# Antibody variants against a bacterial DUF4160 protein

The starting design is an antibody Fv that sits against a helix and neighbouring loops of its target, a bacterial DUF4160 domain-containing protein. All structures and binding outcomes here are computed, not measured.

Target: MPTICMFRGIKVYINYRDHLPPHFHAEYGEYSCCITIDDIELLNGCMPNKQLKMLYGWAALHQEELKEDWYLAKLQKELFSIEPLK

Starting design: VH: EVQLVQSGAEVKKPGESLKISCKGSGYTFTSSDIGWVRQMPGKGLEWMGDINPKNSNITYSEKFKVQVTISADKSISTAYLQWSSLKASDTAMYYCAREAERISPYSGGALDYWGQGTLVTVSS VL: DIVMTQTPLSLSVTPGQPASISCRSSQSPLLGYPDLGLHWYLQKPGQSPQLLIYKASKRASGVPDRFSGSGSGTDFTLKISRVEAEDVGVYYCSQYHEGPLTFGQGTKVEIK

The predicted pose of the binder on its target:
Amino acid sequence: MPTICMFRGIKVYINYRDHLPPHFHAEYGEYSCCITIDDIELLNGCMPNKQLKMLYGWAALHQEELKEDWYLAKLQKELFSIEPLK
Amino acid sequence: EVQLVQSGAEVKKPGESLKISCKGSGYTFTSSDIGWVRQMPGKGLEWMGDINPKNSNITYSEKFKVQVTISADKSISTAYLQWSSLKASDTAMYYCAREAERISPYSGGALDYWGQGTLVTVSS
Amino acid sequence: DIVMTQTPLSLSVTPGQPASISCRSSQSPLLGYPDLGLHWYLQKPGQSPQLLIYKASKRASGVPDRFSGSGSGTDFTLKISRVEAEDVGVYYCSQYHEGPLTFGQGTKVEIK
Repeated sequence: MPTICMFRGIKVYINYRDHLPPHFHAEYGEYSCCITIDDIELLNGCMPNKQLKMLYGWAALHQEELKEDWYLAKLQKELFSIEPLK
Repeated sequence: EVQLVQSGAEVKKPGESLKISCKGSGYTFTSSDIGWVRQMPGKGLEWMGDINPKNSNITYSEKFKVQVTISADKSISTAYLQWSSLKASDTAMYYCAREAERISPYSGGALDYWGQGTLVTVSS
Repeated sequence: DIVMTQTPLSLSVTPGQPASISCRSSQSPLLGYPDLGLHWYLQKPGQSPQLLIYKASKRASGVPDRFSGSGSGTDFTLKISRVEAEDVGVYYCSQYHEGPLTFGQGTKVEIK
């Protein structure tokens, strides 16, 4: 499971063989969730509100990069790292 | 500047083995996959497969999977295409091409630089 | 495998006139962003192919602005606003969205 970003205790990754819709995974302590790339919405799982808001903001800023990493994952190619939330 | 330089033209007989090369320069060789493309005389382009030179992960087109072997030697920035037993139907131009680096504006699998081609002629 | 169908296969153009080449995929993209894997190449006579348009609509470095790409889903178009003598050659679309990478059959552009 390739990690594409880490910030403020949050680990973000995209799976190589995941199902539609395009989404990424986030982990924070014991919490985990999936967030869609196109609409930037919680798909499943749970995340504390503060971290979820940070993830939404980060995803909005980097949406095109997330689309490219999803595309690379479907090709089973090496993914690139995305800039952390500052 | 990025360059892909291929080995010279080959004239072979059916049943002979062959290994052709593609040497990359002007970039970090392990940061991009190298693909191979066949062009039969008077025909279009056919993707044969690619290799990640960093980890040697290879993807083959199903058509070519048992026909050729793709390899790379990252210590000399070189990719290879190899036949164990050539057929007359292997007569073609063979190109290597670089898949764009992931941080390049061309990311998404574009073949942004191409070798000059290696003409392989197989005749009895 | 995804089949990329180009139309026309041959095009004879008066210099200075526009040209348009269509590329259609055999399947709707199943796994996200079809434009990210859709590229156009030009093979001039006696030369290796060269990247012309990437990600459906973006010009590669050094490509004149008379070349433009558009499209989405299964239907993509390359346009040349004013064909010049140096534009002769065979144009190929490709997809690398899923699968193996596949090329269209090529469109030969000539000056009449």

H: and L: mark the binder's heavy and light chains, and target residues have no prefix. Numbering is sequential along each chain.

The heavy chain supplies mostly charged contacts: H:D33, H:D50 and H:E99 form salt bridges with K77, and H:K54 pairs with E78. The light chain does most of the packing. L:L31, L:Y33 and L:L36 lie along the helix from K67 to K74, L:Y96 and L:H97 meet Y71, and L:K55 adds a salt bridge to E68.

## L:L31D + L:Y96T

What happens to binding with L:L31D + L:Y96T? It probably deteriorates.

L:L31 originally rests against L20 and K74, and L:Y96 against L75 and K77. Small polar replacements plausibly sacrifice that packing, but the variant has no reliable pose to inspect. The starting design stays.

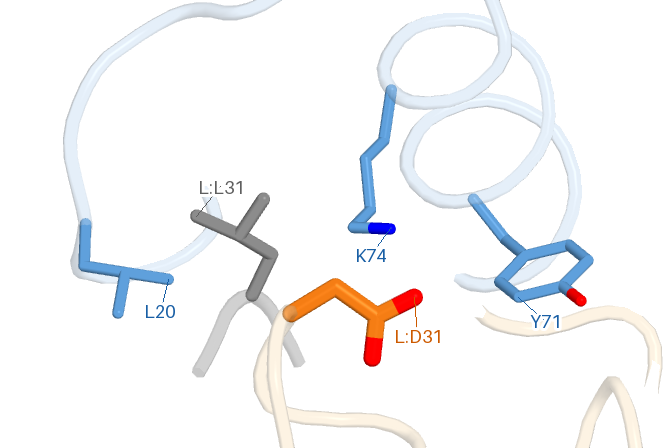
L:L31D near L20, Y71 and K74, with the old side chain gray, the new one orange and target residues blue. Throughout, dashed lines are the polar contacts of just the one model drawn; the text follows the consensus of the predictions, so the two can differ.

## L:Y33R + L:Y96F

Does L:Y33R + L:Y96F raise, lower or preserve binding? It lowers predicted binding sharply.

L:Y33 fits among P22, D38, K67 and W70 and hydrogen-bonds to D38. Flexible arginine may substitute poorly for that ring, while L:Y96F removes only a hydroxyl. Neither is tested alone, and the new pose is uncertain. Both are dropped.

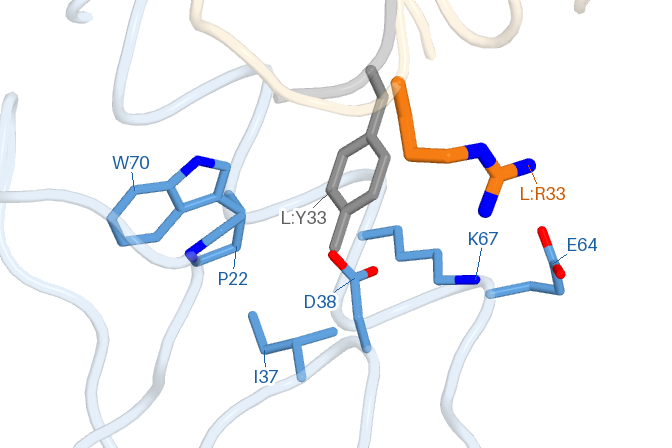
L:Y33R among P22, D38, K67 and W70.

## H:N57K

Is H:N57K good or bad for binding? Neither, by prediction.

Asparagine only grazes Q76, whereas the longer lysine hydrogen-bonds to its backbone. Such a bond may gain little over bonding to water. The starting design stays.

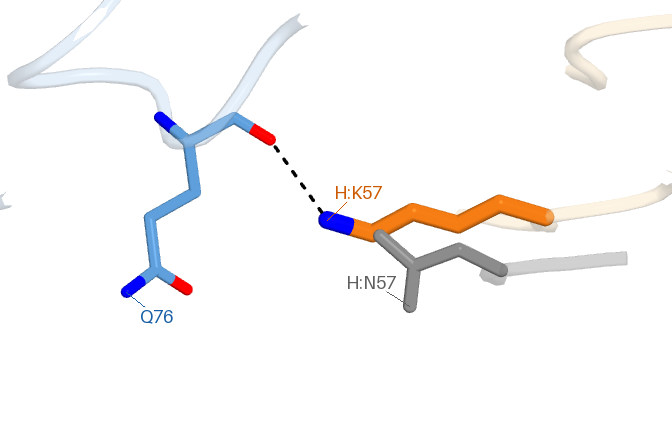
H:N57K beside Q76.

## L:G37R + L:Y96E

Does the L:G37R + L:Y96E variant lose affinity? No, predicted affinity is roughly preserved.

Where glycine hardly reaches Y71, L:R37 lies against it and pairs with E68. L:E96 keeps none of the tyrosine's contacts. The binder shifts, bringing H:S104 to E68 and F80 but breaking the bridges from H:D33 and H:D50 to K77 and from H:K54 to E78. Gains and losses appear to cancel, and the pair is not kept.

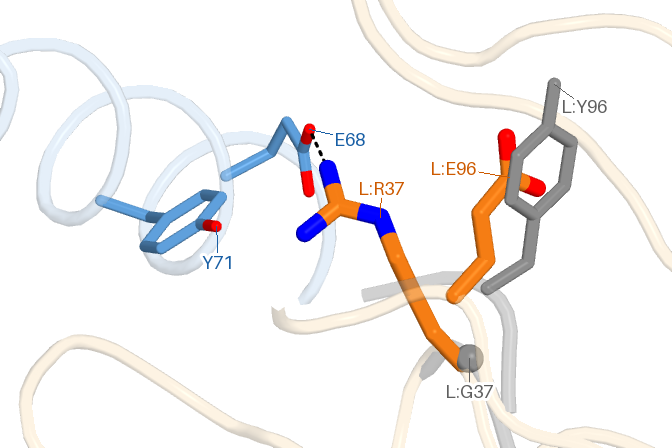
L:G37R + L:Y96E near E68 and Y71, with the old binder overlaid on the new pose.

## L:Y96L

What happens to binding when the binder carries L:Y96L? It probably stays level.

Leucine retains the backbone hydrogen bond to Y71 and the packing against L75, but no longer touches K77. The H:D50 and H:K54 salt bridges also disappear. The contacts do not explain why these losses cost so little. Tyrosine stays.

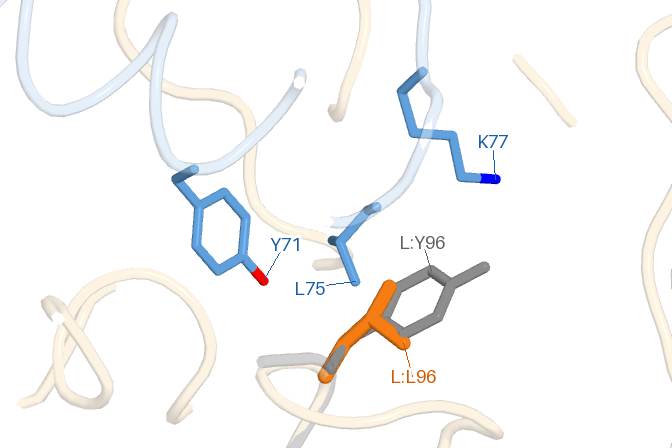
L:Y96L beside Y71, L75 and K77.

## L:L30T + L:G37D

Does L:L30T + L:G37D raise, lower or preserve binding? It is predicted to lower it.

The original residues only brush L20 and Y71, respectively, and the variant cannot be placed reliably. Since arginine at L:37 can reach E68, aspartate there might be repelled by it, though L:L30T may also contribute. Neither is kept.

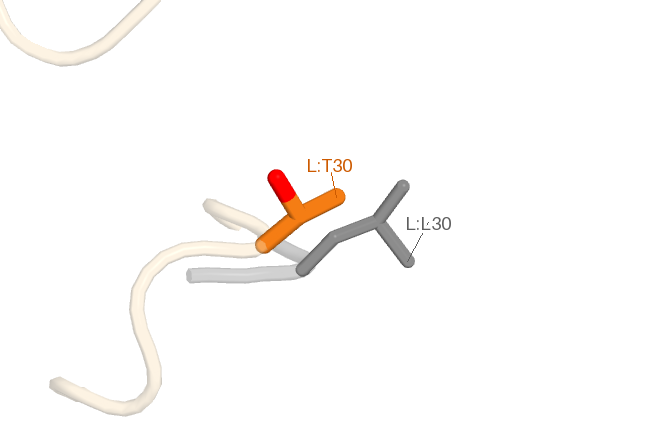
L:L30T, with no target residue close enough to draw.

## H:R102S + L:L36E

Is H:R102S + L:L36E good or bad for binding? Very bad, by prediction.

H:R102 originally leans on E78, and L:L36 on K67, E68 and Y71. No dependable pose emerges, but serine plausibly gives up reach while glutamate puts like charge beside E68. Both are dropped.

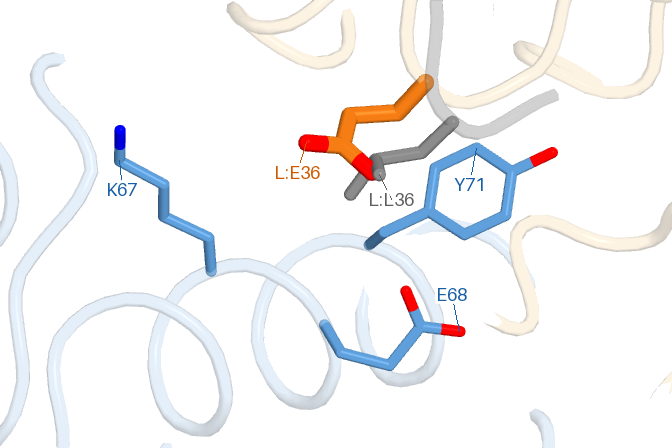
L:L36E beside K67, E68 and Y71.

## L:L36P + L:Y96N

Does the L:L36P + L:Y96N variant lose affinity? Yes, a large loss is predicted.

Both original residues contact Y71 and its neighbours. Proline could distort the light chain's first binding loop, and asparagine offers less packing surface than tyrosine, although no trustworthy pose confirms either idea. The starting design remains the best design so far.

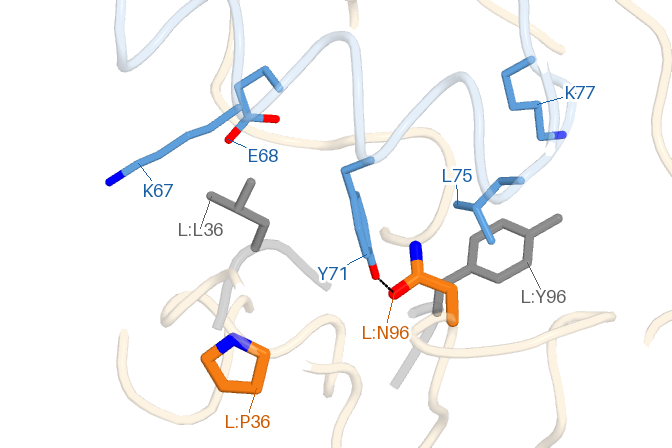
L:L36P + L:Y96N near K67, E68, Y71, L75 and K77.

## H:T30N + L:G32D

What happens to binding with H:T30N + L:G32D? It probably stays level.

H:30 has no lasting target contact either way. L:G32 skims L20 and P22, whereas L:D32 hydrogen-bonds to W70 and forms a salt bridge with K74. However, L:L31 loses its own contacts with W70 and K74, suggesting an even trade. The pair is not kept.

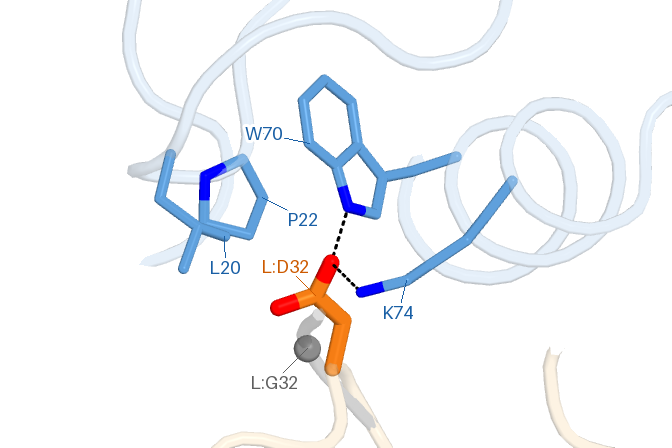
L:G32D among L20, P22, W70 and K74.

## H:G109L

Does H:G109L raise, lower or preserve binding? It raises predicted binding.

Glycine scarcely reaches Y71, while leucine nestles against Y71, L72 and K77. It likely fills spare space and buries nonpolar surface without displacing other contacts. This variant becomes the best design so far.

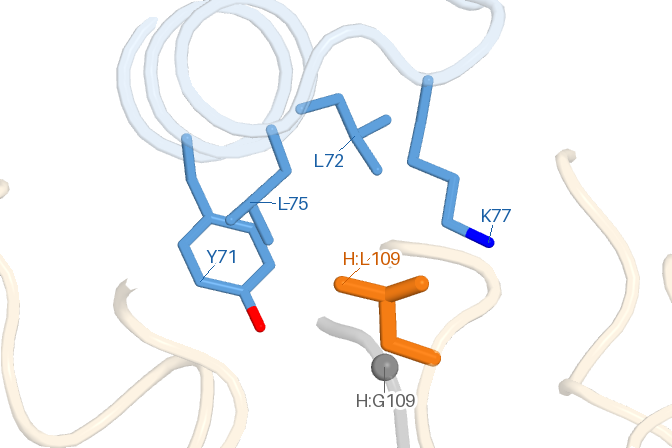
H:G109L among Y71, L72, L75 and K77.

## L:E98L

Is L:E98L good or bad for binding? Neither, according to the computation.

Glutamate brushes L75, and leucine only skims K74 and L75, while L:L31 loses its packing against K74. A hydrophobic side chain probably adds little with so slight a contact. It is not kept.

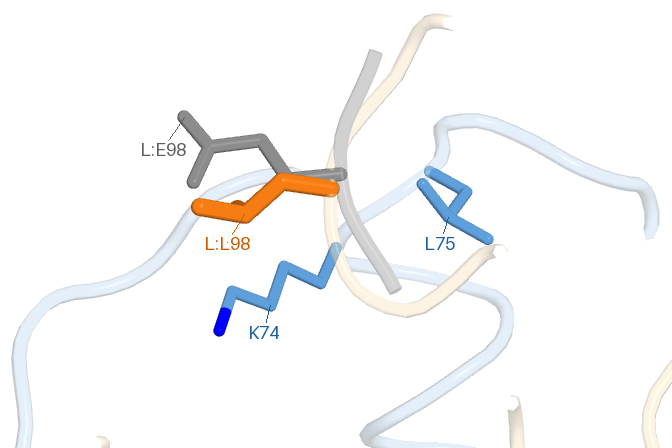
L:E98L beside K74 and L75.

## H:R102L + L:Y33P

Does the H:R102L + L:Y33P variant lose affinity? Yes, predicted affinity falls.

H:L102 touches L72 and E78 but lacks arginine's hydrogen bond to the E78 backbone. L:P33 loses all the tyrosine's contacts, and L:L36 leaves K67. New packing, H:Y106 with F80 and L:H97 with Y71, apparently cannot compensate. Both replacements are dropped.

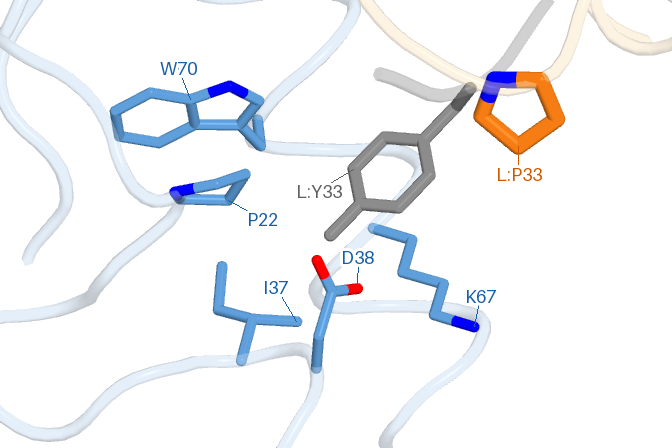
L:Y33P near P22, I37, D38, K67 and W70.

## H:N57K + L:G99D

What happens to binding with H:N57K + L:G99D? It probably improves.

Neither original residue holds a steady contact in the best design so far. H:K57 hydrogen-bonds to the Q76 backbone, and L:D99 just reaches L75. Because H:N57K alone is neutral in the starting design, the gain could depend on L:G99D, on H:L109 or on the combination. Both replacements are carried forward.

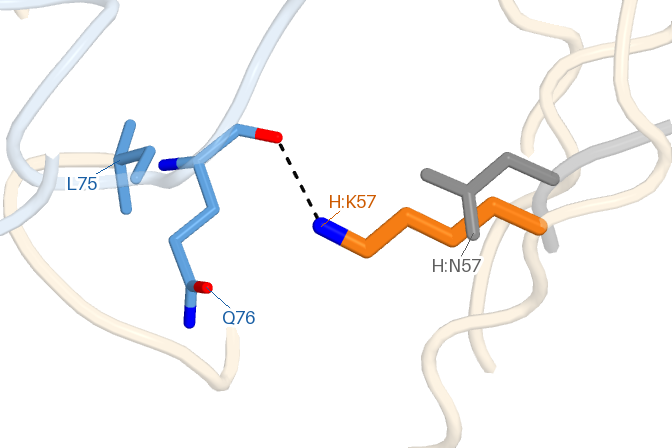
H:N57K near L75 and Q76.

## L:L30K + L:G32K

Does L:L30K + L:G32K raise, lower or preserve binding? It is predicted to raise it.

L:K30 gives up leucine's faint contacts with L20 and K74. L:K32, replacing a glycine with no lasting contact, lies against P22 and forms a salt bridge with D38. Unlike aspartate at this position, it adds contacts without costing L:L31 any. That may explain the gain, though neither lysine is tested alone. Both join the best design so far.

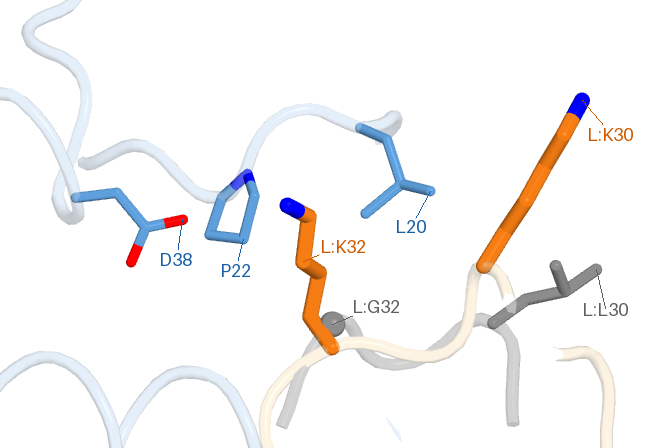
L:L30K + L:G32K near L20, P22 and D38.

## L:Y96L on the updated design

Is L:Y96L good or bad for binding in this background? Very bad, by prediction.

Leucine again keeps the Y71 backbone bond and L75 packing while losing K77. This time H:L109 and L:H97 also lose their packing against Y71. The tyrosine may now support a cluster around Y71, so its earlier tolerance of leucine does not transfer. Tyrosine stays.

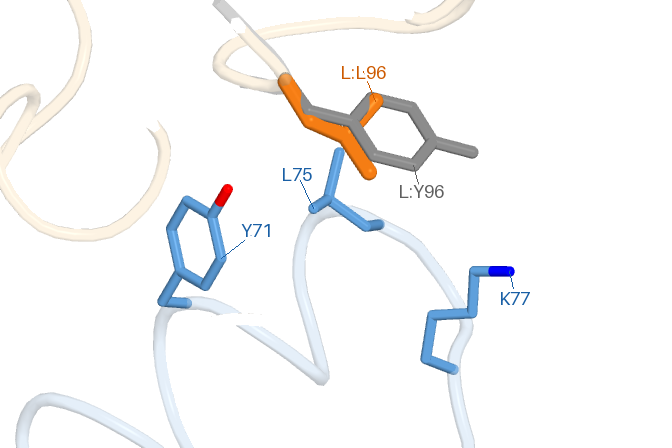
L:Y96L near Y71, L75 and K77.

## H:L109F + L:Y96Q

Does the H:L109F + L:Y96Q variant lose affinity? Yes, predicted affinity drops steeply.

H:F109 keeps leucine's partners and adds L75, and L:L31 regains K74. L:Q96 retains the backbone bond to Y71 but loses L75 and K77. The missing tyrosine ring is a plausible cause, although crowding by phenylalanine cannot be excluded. Neither is kept.

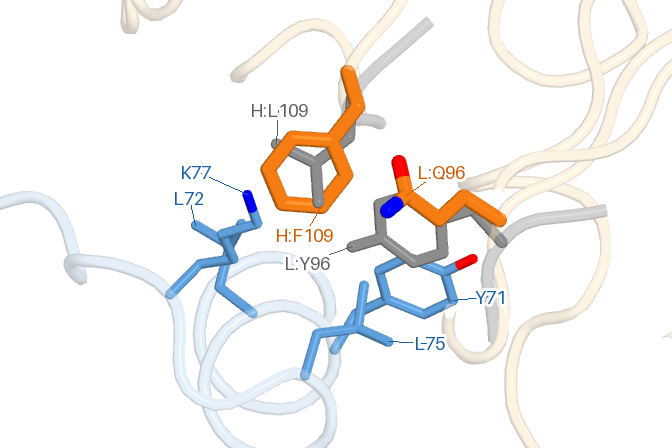
H:L109F + L:Y96Q among Y71, L72, L75 and K77.

## The final design and what the target favors

The best design overall carries H:N57K + H:G109L + L:L30K + L:G32K + L:G99D. It is predicted to bind far better than the starting design, with a confidently modelled interface.

Final design: VH: EVQLVQSGAEVKKPGESLKISCKGSGYTFTSSDIGWVRQMPGKGLEWMGDINPKNSKITYSEKFKVQVTISADKSISTAYLQWSSLKASDTAMYYCAREAERISPYSGLALDYWGQGTLVTVSS VL: DIVMTQTPLSLSVTPGQPASISCRSSQSPKLKYPDLGLHWYLQKPGQSPQLLIYKASKRASGVPDRFSGSGSGTDFTLKISRVEAEDVGVYYCSQYHEDPLTFGQGTKVEIK

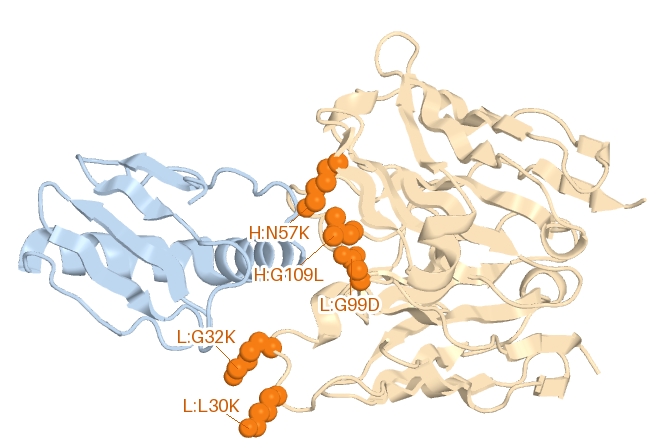
The final complex, with the target pale blue, the binder pale orange and side chains that differ from the start as orange spheres.

The predictions favor hydrophobic and aromatic packing along the target helix: leucines at H:109 and L:36 against Y71, tyrosine at L:96 across L75 and K77, and tyrosine at L:33 against W70 with a hydrogen bond to D38.

Around this core, they favor complementary charges. Acidic H:D33, H:D50 and H:E99 surround K77, while lysines at H:54, L:55 and L:32 meet E78, E68 and D38, respectively. Lysine at H:57 reaches the Q76 backbone, though its benefit appears only in combination.

They disfavor replacing L:Y96 in the final background, even with leucine. Paired replacements also argue, less directly, against arginine or proline at L:33, glutamate or proline at L:36, and aspartate at L:31 or L:37. New contacts appear most useful when they leave the existing packing and salt bridges intact.